# Shaping a minibinder for a Coccolithovirus lipocalin-domain protein

The target was a lipocalin/cytosolic fatty-acid binding domain-containing protein from Coccolithovirus.

Target sequence: MPGLKPTRGKNSLGYYSSSSDDDDSSVTVRKKVLPVDKVDLNSYMGKWYQVYTSLSPLLTFELGGRNTTAVYTKTDRPDVIAVLNRNEPSYLPAQEIRGWARASGNRPGVFHVTLGAGAASDAEHAVFRAPGNYWIVALGPKDGNLYQWSVVTNSSKSQLYILCRNPQVFKETYEKEVLKLTTEMGFTTTWNRPRATEQSHD

Starting binder: SIRKFVVTPHDIKLRFAAFKIVKYQVENGDVSEETQREMARGMGYNDEDIEEIMEYAKIAKKIARKDIDAD

Folding the sequences together gives this model.
């Protein structure tokens, strides 16, 4: 319930829609989403299970994988987070992608994630390239000092990730609300809509 | 223990090249493997990288077809 702001962003898709026809849902006005303006970083750390992603990450970073997880760990740099992504692709061995997330400095919900850097890279070399590629646009309630779910996109809204702490709890308690929220945010096209990620340990 | 494949920045770059080829086919219809190789060559990849891109594109296409058919 906290974290969503339904205010207009920089890249309003409504500019490209000319439809006033109420019965033609194929011509849609896109709402601009904004990153959350407050993140308790300690409450964002730890293990996340991906329960949904859009088609672009599914076909690239993940290669159709199941059991996709991310572990975020603080570093000696307050503005840099260590990232470890794991999944089990359908047609390749289980894979691991390491990287860094560098905070924007002035937008608390915005980071720049660099993946594939390997564990040998120092956190000092993490970069932030404006406007960032990891925008937290909605955060769930805390339980045990941990945010229970997160909705993440990139600046162009071509990539979507829905993360949770427990897939079964998410399915039972939050899923309907969060999927409705992503629909209202405009994640409704073939390329950006949420697609379920299998979590076989739930 | 779990066997892991560590993904490098180069691997990610090749996967995105493959994604562009698959996206083109989803939007415009399938093209021959020769055309797909020409697309990768046009992106600037050498023959070794092109073969890896083709393998990623086959995987991505299977996943995309399965996902679209489920819709």
């Amino acid at each position: 319930m906290p974290g969503l702001k339904p205010t207009r962003g920089k890249n309003s898709l409504g500019y490209y829609s000319s439809s006033s026809d109420d019965d033609d849902s194929s011509v849609t006005v896109r709402k601009k989403v904004l990153p959350v303006d407050k993140v308790d970083l300690n409450s964002y750390m730890g293990k996340w299970y991906q329960v949904y992603t859009s088609l672009s990450p599914l076909l690239t970073f993940e290669l159709g994988g199941r059991n996709t997880t991310a572990v975020y760990t603080k570093t000696d740099r307050p503005d840099v987070i260590a990232v470890l992504n794991r999944n089990e692709p359908s047609y390749l061995p289980a894979q691991e992608i390491r990287g860094w997330a560098r905070a924007s400095g002035n937008r608390p919900g915005v980071f720049h994630v660099t993946l594939g850097a390997g564990a040998a890279s120092d956190a000092e070399h993490a970069v932030f390239r404006a406007p960032g590629n990891y925008w937290i646009v909605a955060l769930g309630p805390k339980d045990g000092n941990l945010y229970q779910w997160s909705v993440v996109t990139n600046s162009s809204k071509s990539q979507l990730y829905i993360l949770c702490r427990n897939p079964q709890v998410f399915k039972e308690t939050y899923e309907k609300e969060v999927l409705k929220l992503t629909t209202e945010m405009g994640f409704t096209t073939t390329w950006n809509r949420p697609r379920a990620t299998e979590q076989s340990h739930d | 223990s779990i066997r892991k494949f560590v993904v490098t920045p180069h691997d990610i770059k090749l996967r995105f090249a493959a994604f562009k080829i698959v996206k083109y086919q989803v939007e415009n219809g399938d093209v021959s493997e020769e055309t797909q190789r020409e697309m990768a060559r046009g992106m600037g990849y050498n023959d070794e990288d092109i073969e890896e891109i083709m393998e990623y594109a086959k995987i991505a296409k299977k996943i995309a077809r399965k996902d679209i058919d489920a819709d």

All structures, and all judgments of whether binding rose, fell or held, came from computation rather than measurement.

## 1. V6Y, V7H and D67Y

In the binder's opening loop, Val6 grazed target Glu96, while Val7 packed against target Gln95 and Ile97 and paired backbones with Glu96. Binder Asp67, in helix 3, formed a salt bridge with target Arg195.

Put simply, the trio was predicted to tighten binding, and it became the running best. The pose shifted. Tyr6 made no steady contact, His7 hydrogen-bonded to target Phe61 and Gln95, and Tyr67 packed against target Leu55, Leu58 and Arg195 while hydrogen-bonding to Ala196's backbone. Covering those leucines may have helped.

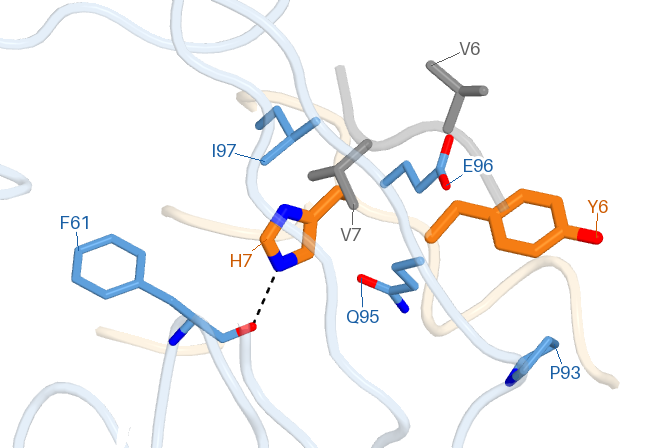
V7H and V6Y near target Phe61, Gln95, Glu96 and Ile97, with old side chains gray, new ones orange and target residues blue. Dashes in these pictures mark polar contacts in a single prediction; the text counts only contacts that most of the models share.

## 2. F16A, K20R and K23E

In binder helix 1, Phe16 lay against target Thr60 and Phe61, Lys20 brushed target Ser19, and Lys23 rested on target Trp191.

With these replacements, predicted binding fell below the running best, which stood. The pose moved, and although Glu23 kept Trp191, Arg20 found no steady partner and Ala16 only skimmed Thr60. Losing the aromatic ring was a plausible cause.

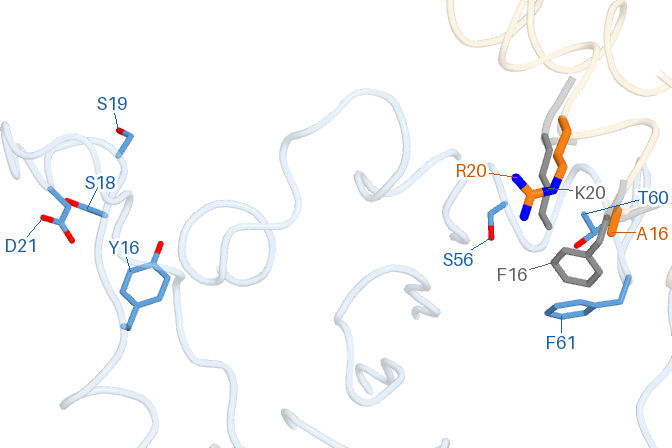
F16A and K20R near target Ser19, Thr60 and Phe61.

## 3. D11E

Binder Asp11, in helix 1, had no steady target contact.

For this binder, D11E was computed to be binding-neutral and was not kept. Glu11 also lacked a partner, so the extra length probably had nothing to act on.

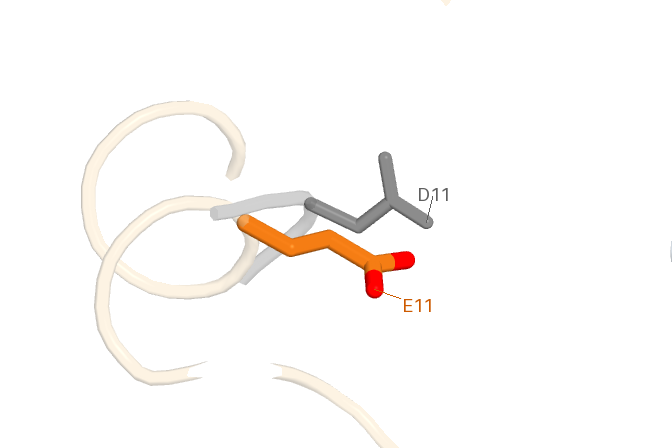
D11E, with no target residue close enough to draw.

## 4. Y67H and D71E

Binder Tyr67 touched target Leu55, Leu58, Arg195 and Ala196, and the binder's terminal Asp71 paired with Arg195.

Put simply, predicted grip was about the same, and the running best stayed. In a shifted pose, His67 retained only Leu58 and Arg195, while Glu71 bridged to both target Arg193 and Arg195. Loss and gain may have cancelled.

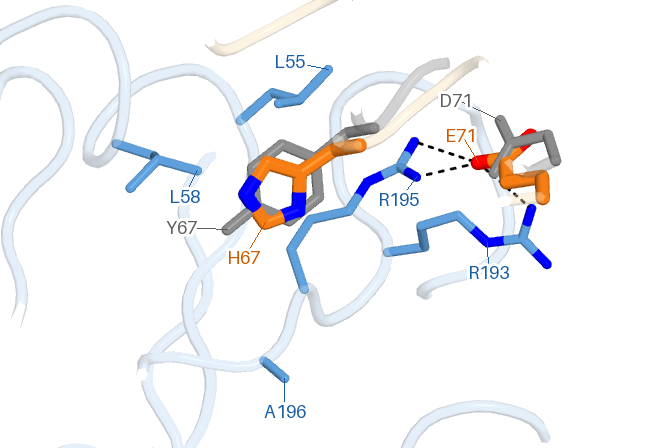
Y67H and D71E near target Leu55, Leu58, Arg193 and Arg195.

## 5. H7V

Binder His7 packed on target Phe61 and Ile97, hydrogen-bonding to Gln95 and the Phe61 backbone.

With valine restored, the target was engaged better in the prediction, giving a new running best. As the pose shifted, Val7 packed on Gln95 and Ile97, and binder Val7 and Phe5 paired backbones with target Glu96. Valine favors extended backbones, which likely suited this target strand. The first variant's gain therefore seemed to come from V6Y, D67Y or both.

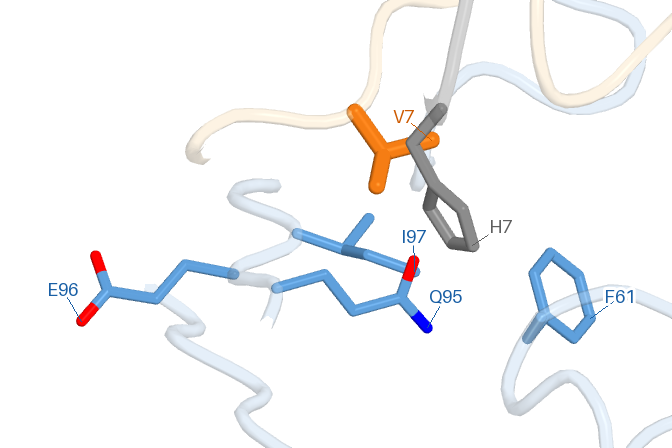
H7V near target Phe61, Gln95, Glu96 and Ile97.

## 6. Y6W, R15H and A60S

Binder Tyr6 now lay against target Arg98. Arg15, in binder helix 1, hydrogen-bonded to target Gln95 and the backbones of Thr60 and Phe61. Ala60, in binder helix 3, touched target Leu59.

For this binder, the combination was predicted to hinder binding severely and was dropped. Trp6 kept Arg98 and Ser60 hydrogen-bonded to Leu59's backbone, but His15 made none of arginine's hydrogen bonds. Its shorter reach was a likely culprit, though a polar serine beside leucine may also have cost something.

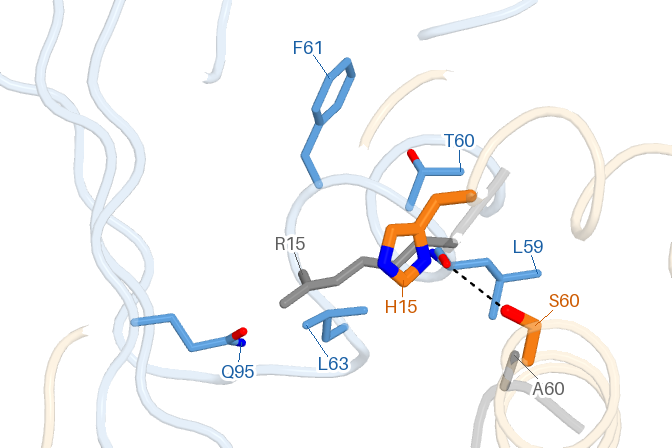
R15H and A60S near target Leu59, Thr60, Phe61 and Gln95.

## 7. R3M, I63L and Y67E

Binder Arg3 grazed target Pro93. Ile63, in binder helix 3, packed on target Leu58, Leu59, Leu63 and Gly64, while binder Tyr67 covered target Leu55, Leu58 and Arg195.

Put simply, the variant was expected to stick about as before, so it was not adopted. Met3 stayed peripheral, and the binder's new Leu63 lost target Leu58. Glu67 preserved tyrosine's packing partners and added a salt bridge to Arg195, suggesting that an aromatic ring was optional there.

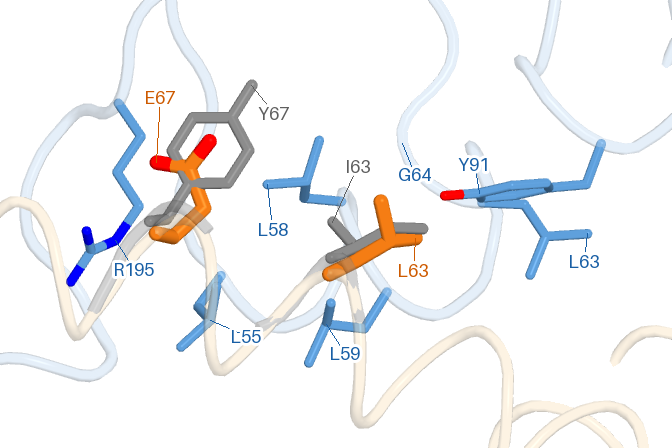
I63L and Y67E near target Leu55, Leu58, Leu59 and Arg195.

## 8. F5D and I63V

Binder Phe5 paired its backbone with target Glu96, and binder Ile63 sat against target Leu58, Leu59, Leu63 and Gly64.

With both in place, modelled binding improved, and this became the running best. Asp5 only skimmed the target, but binder Ile2 gained packing on target Leu92, and binder Arg3 and Lys4 formed hydrogen bonds to target Tyr91 and Gln95, respectively. Val63 traded target Leu63 for Tyr91. A better-seated opening loop or the smaller valine could have explained the gain.

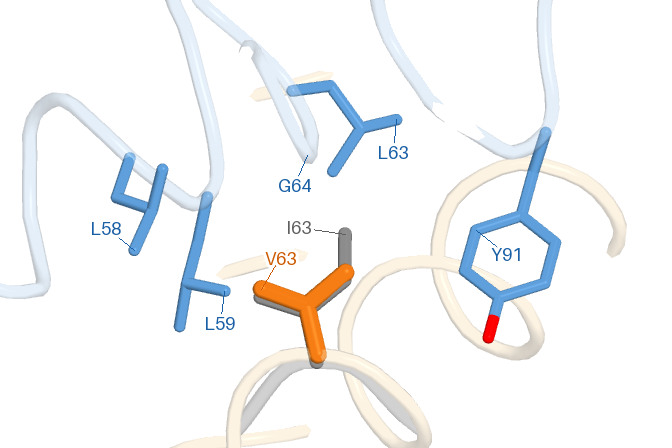
I63V near target Leu58, Leu59, Leu63, Gly64 and Tyr91.

## 9. Y67F and D71R

Besides its packing, binder Tyr67 hydrogen-bonded to target Ala196. Binder Asp71 bridged to target Arg193 and Arg195.

For this binder, the pair hindered predicted binding and was set aside. Phe67 lost target Leu55 and Ala196, Arg71 had no steady partner, and the pose shifted, undoing the recent contacts of binder residues 2–4. Since His67 had shed the same partners without an overall penalty, placing a positive charge near two arginines was the likelier problem.

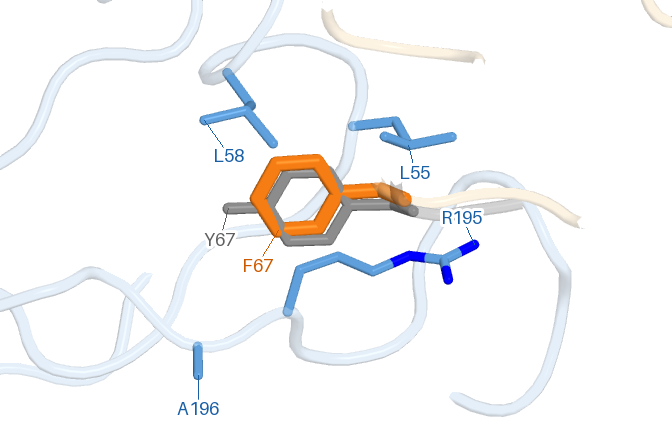
Y67F near target Leu55, Leu58, Arg195 and Ala196.

## 10. Y6N and T8W

In the binder's opening loop, Tyr6 by now only brushed target Glu96, and Thr8 skimmed target Gly116 and Ala117.

Put simply, the variant was predicted to stick less tightly and was not retained. Asn6 made no steady contact. Trp8 packed on target Phe61 and Leu115, but the pose moved and binder residues 2–4 lost their hold. The bulky ring may have displaced the loop.

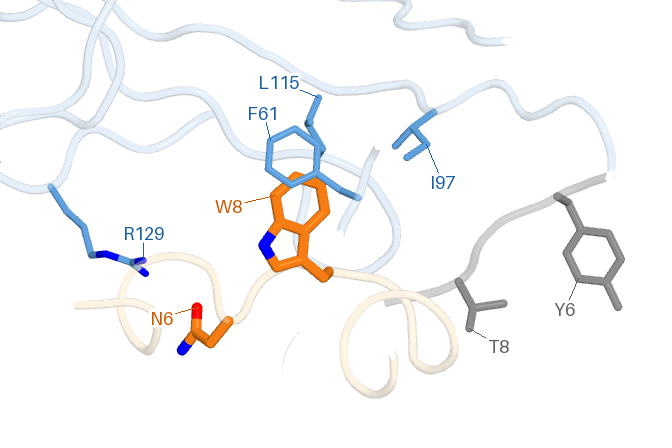
T8W and Y6N near target Phe61, Ile97 and Leu115, with the old binder laid onto the new pose.

## 11. I2E, F19L and A60P

Binder Ile2 touched target Leu92, and binder Ala60 touched target Leu59. Phe19, in binder helix 1, spanned target Ser56, Leu59, Thr60 and Trp191.

With these three, computed binding was far worse, and the running best remained. No reliable pose emerged, so new contacts could not be read. Proline might have disrupted helix 3, leucine underfilled the Phe19 site, or glutamate mismatched a nonpolar partner.

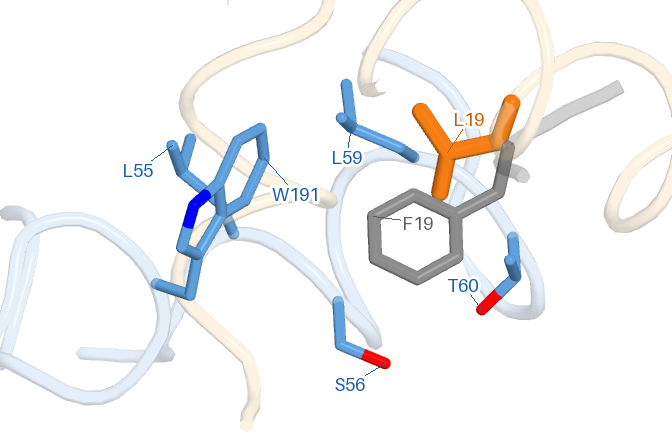
F19L near target Ser56, Leu59, Thr60 and Trp191, with the variant laid onto the earlier design's pose.

## 12. R3H and K62E

Binder Arg3 hydrogen-bonded to the backbone of target Tyr91, a residue on which Lys62 of binder helix 3 also leaned.

For this binder, the pair was neutral in the prediction and was not carried forward. His3 packed on target Leu92 instead, and Glu62 still touched Tyr91. Position 62 probably contributed through its carbon chain more than its charge.

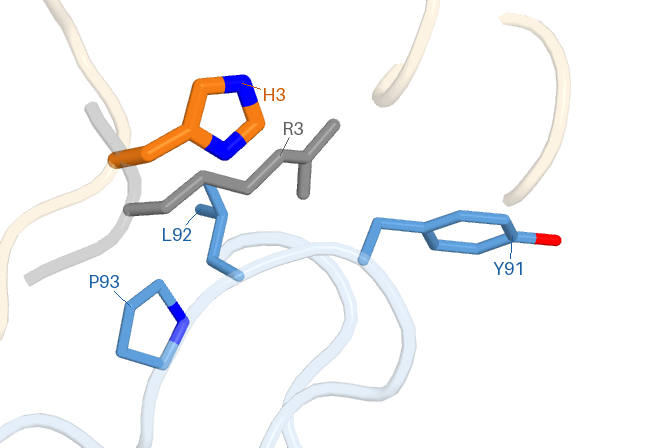
R3H near target Tyr91, Leu92 and Pro93.

## 13. K4R and E27D

Binder Lys4 hydrogen-bonded through its backbone to target Gln95. Glu27, in binder helix 1, both packed against and hydrogen-bonded to target Trp191.

Put simply, expected binding held steady, leaving the running best unchanged. Arg4 only grazed target Pro93 and Gln95, while Asp27 kept the hydrogen bond without the packing. Neither lost contact seemed essential.

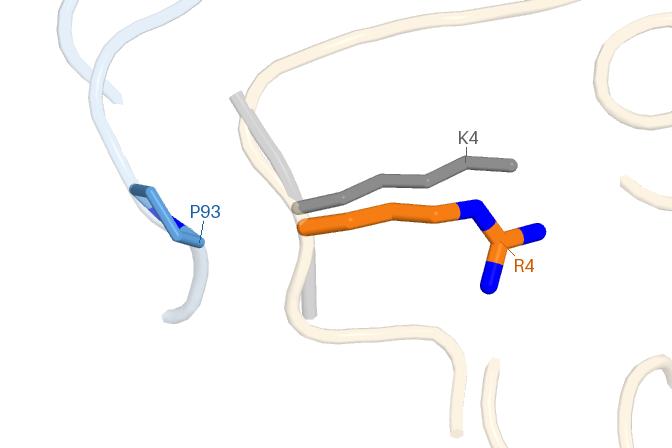
K4R near target Pro93.

## 14. V7Y, F16N and I59E

Binder Val7 packed on target Gln95 and Ile97, and binder Phe16 on target Thr60 and Phe61. Ile59, in binder helix 3, touched target Leu63, Tyr91 and Leu92.

With these in place, modelled engagement was worse, and the variant was discarded. Tyr7 added a hydrogen bond to target Asn87, but Asn16 lost Phe61, Glu59 lost Leu92, and binder residues 2–4 let go as the pose shifted. Polar groups probably suited those nonpolar partners poorly.

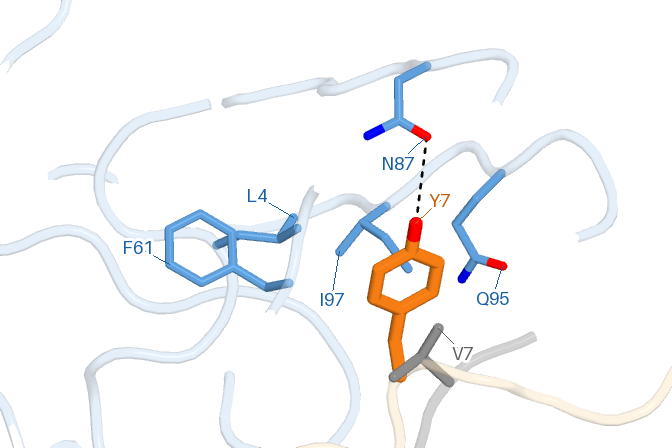
V7Y near target Asn87, Gln95 and Ile97, with the old binder laid onto the new pose.

## 15. V7A and F16Y

Binder Val7 again started against target Gln95 and Ile97, and binder Phe16 against target Thr60 and Phe61.

For this binder, the pair was predicted to hinder binding greatly and was not kept. Ala7 merely brushed Gln95, Tyr16 retained only Thr60, and the shifted pose again released binder residues 2–4. Alanine was probably too small, and tyrosine's hydroxyl may have fitted badly, but their effects were not separated.

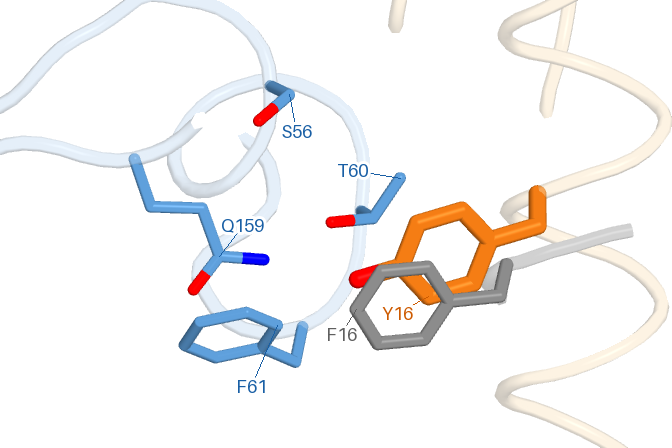
F16Y near target Ser56, Thr60, Phe61 and Gln159.

## The final design

Variant 8 was the overall best, carrying F5D, V6Y, I63V and D67Y. Its modelled interface was confident, and its predicted binding far exceeded that of the start.

Final binder: SIRKDYVTPHDIKLRFAAFKIVKYQVENGDVSEETQREMARGMGYNDEDIEEIMEYAKIAKKVARKYIDAD

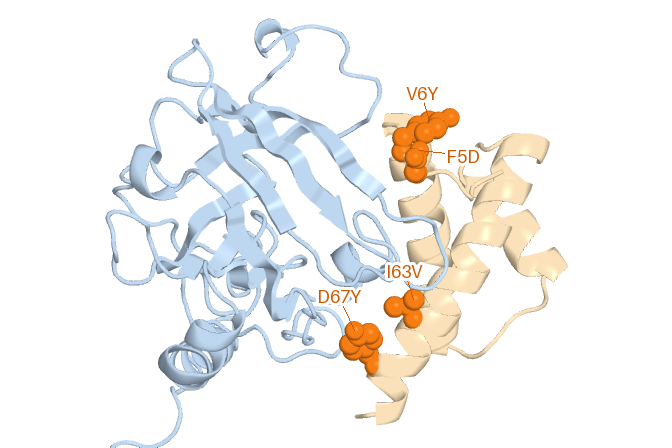
The final complex, with the target pale blue, the binder pale orange and side chains differing from the start as orange spheres.

## What this target wants

The predictions favored nonpolar cover for the target's Leu55–Gly64 stretch. Binder helix 1 supplied Ile12, Phe16 and Phe19, with Arg15 adding hydrogen bonds, while Lys23, Val26 and Glu27 met target Trp191. Binder helix 3 supplied Ile59, Ala60, Val63, Ala64 and Ile68, with Ile59 also reaching target Tyr91 and Leu92.

Valine at binder position 7, against target Gln95 and Ile97, was the only preference isolated by a single replacement. At binder position 67, tyrosine or glutamate could reach both target Leu55 and Arg195, and position 71 appeared to want an acid facing target Arg193 and Arg195. Binder positions 3, 4, 11 and 62 tolerated the changes tried.

The predictions argued against replacing binder Phe16, shortening Arg15, shrinking Val7, adding bulk at position 8, or placing a charge at 59, proline at 60 or a positive residue at 71. Each of these warnings came from combined replacements and remains an inference.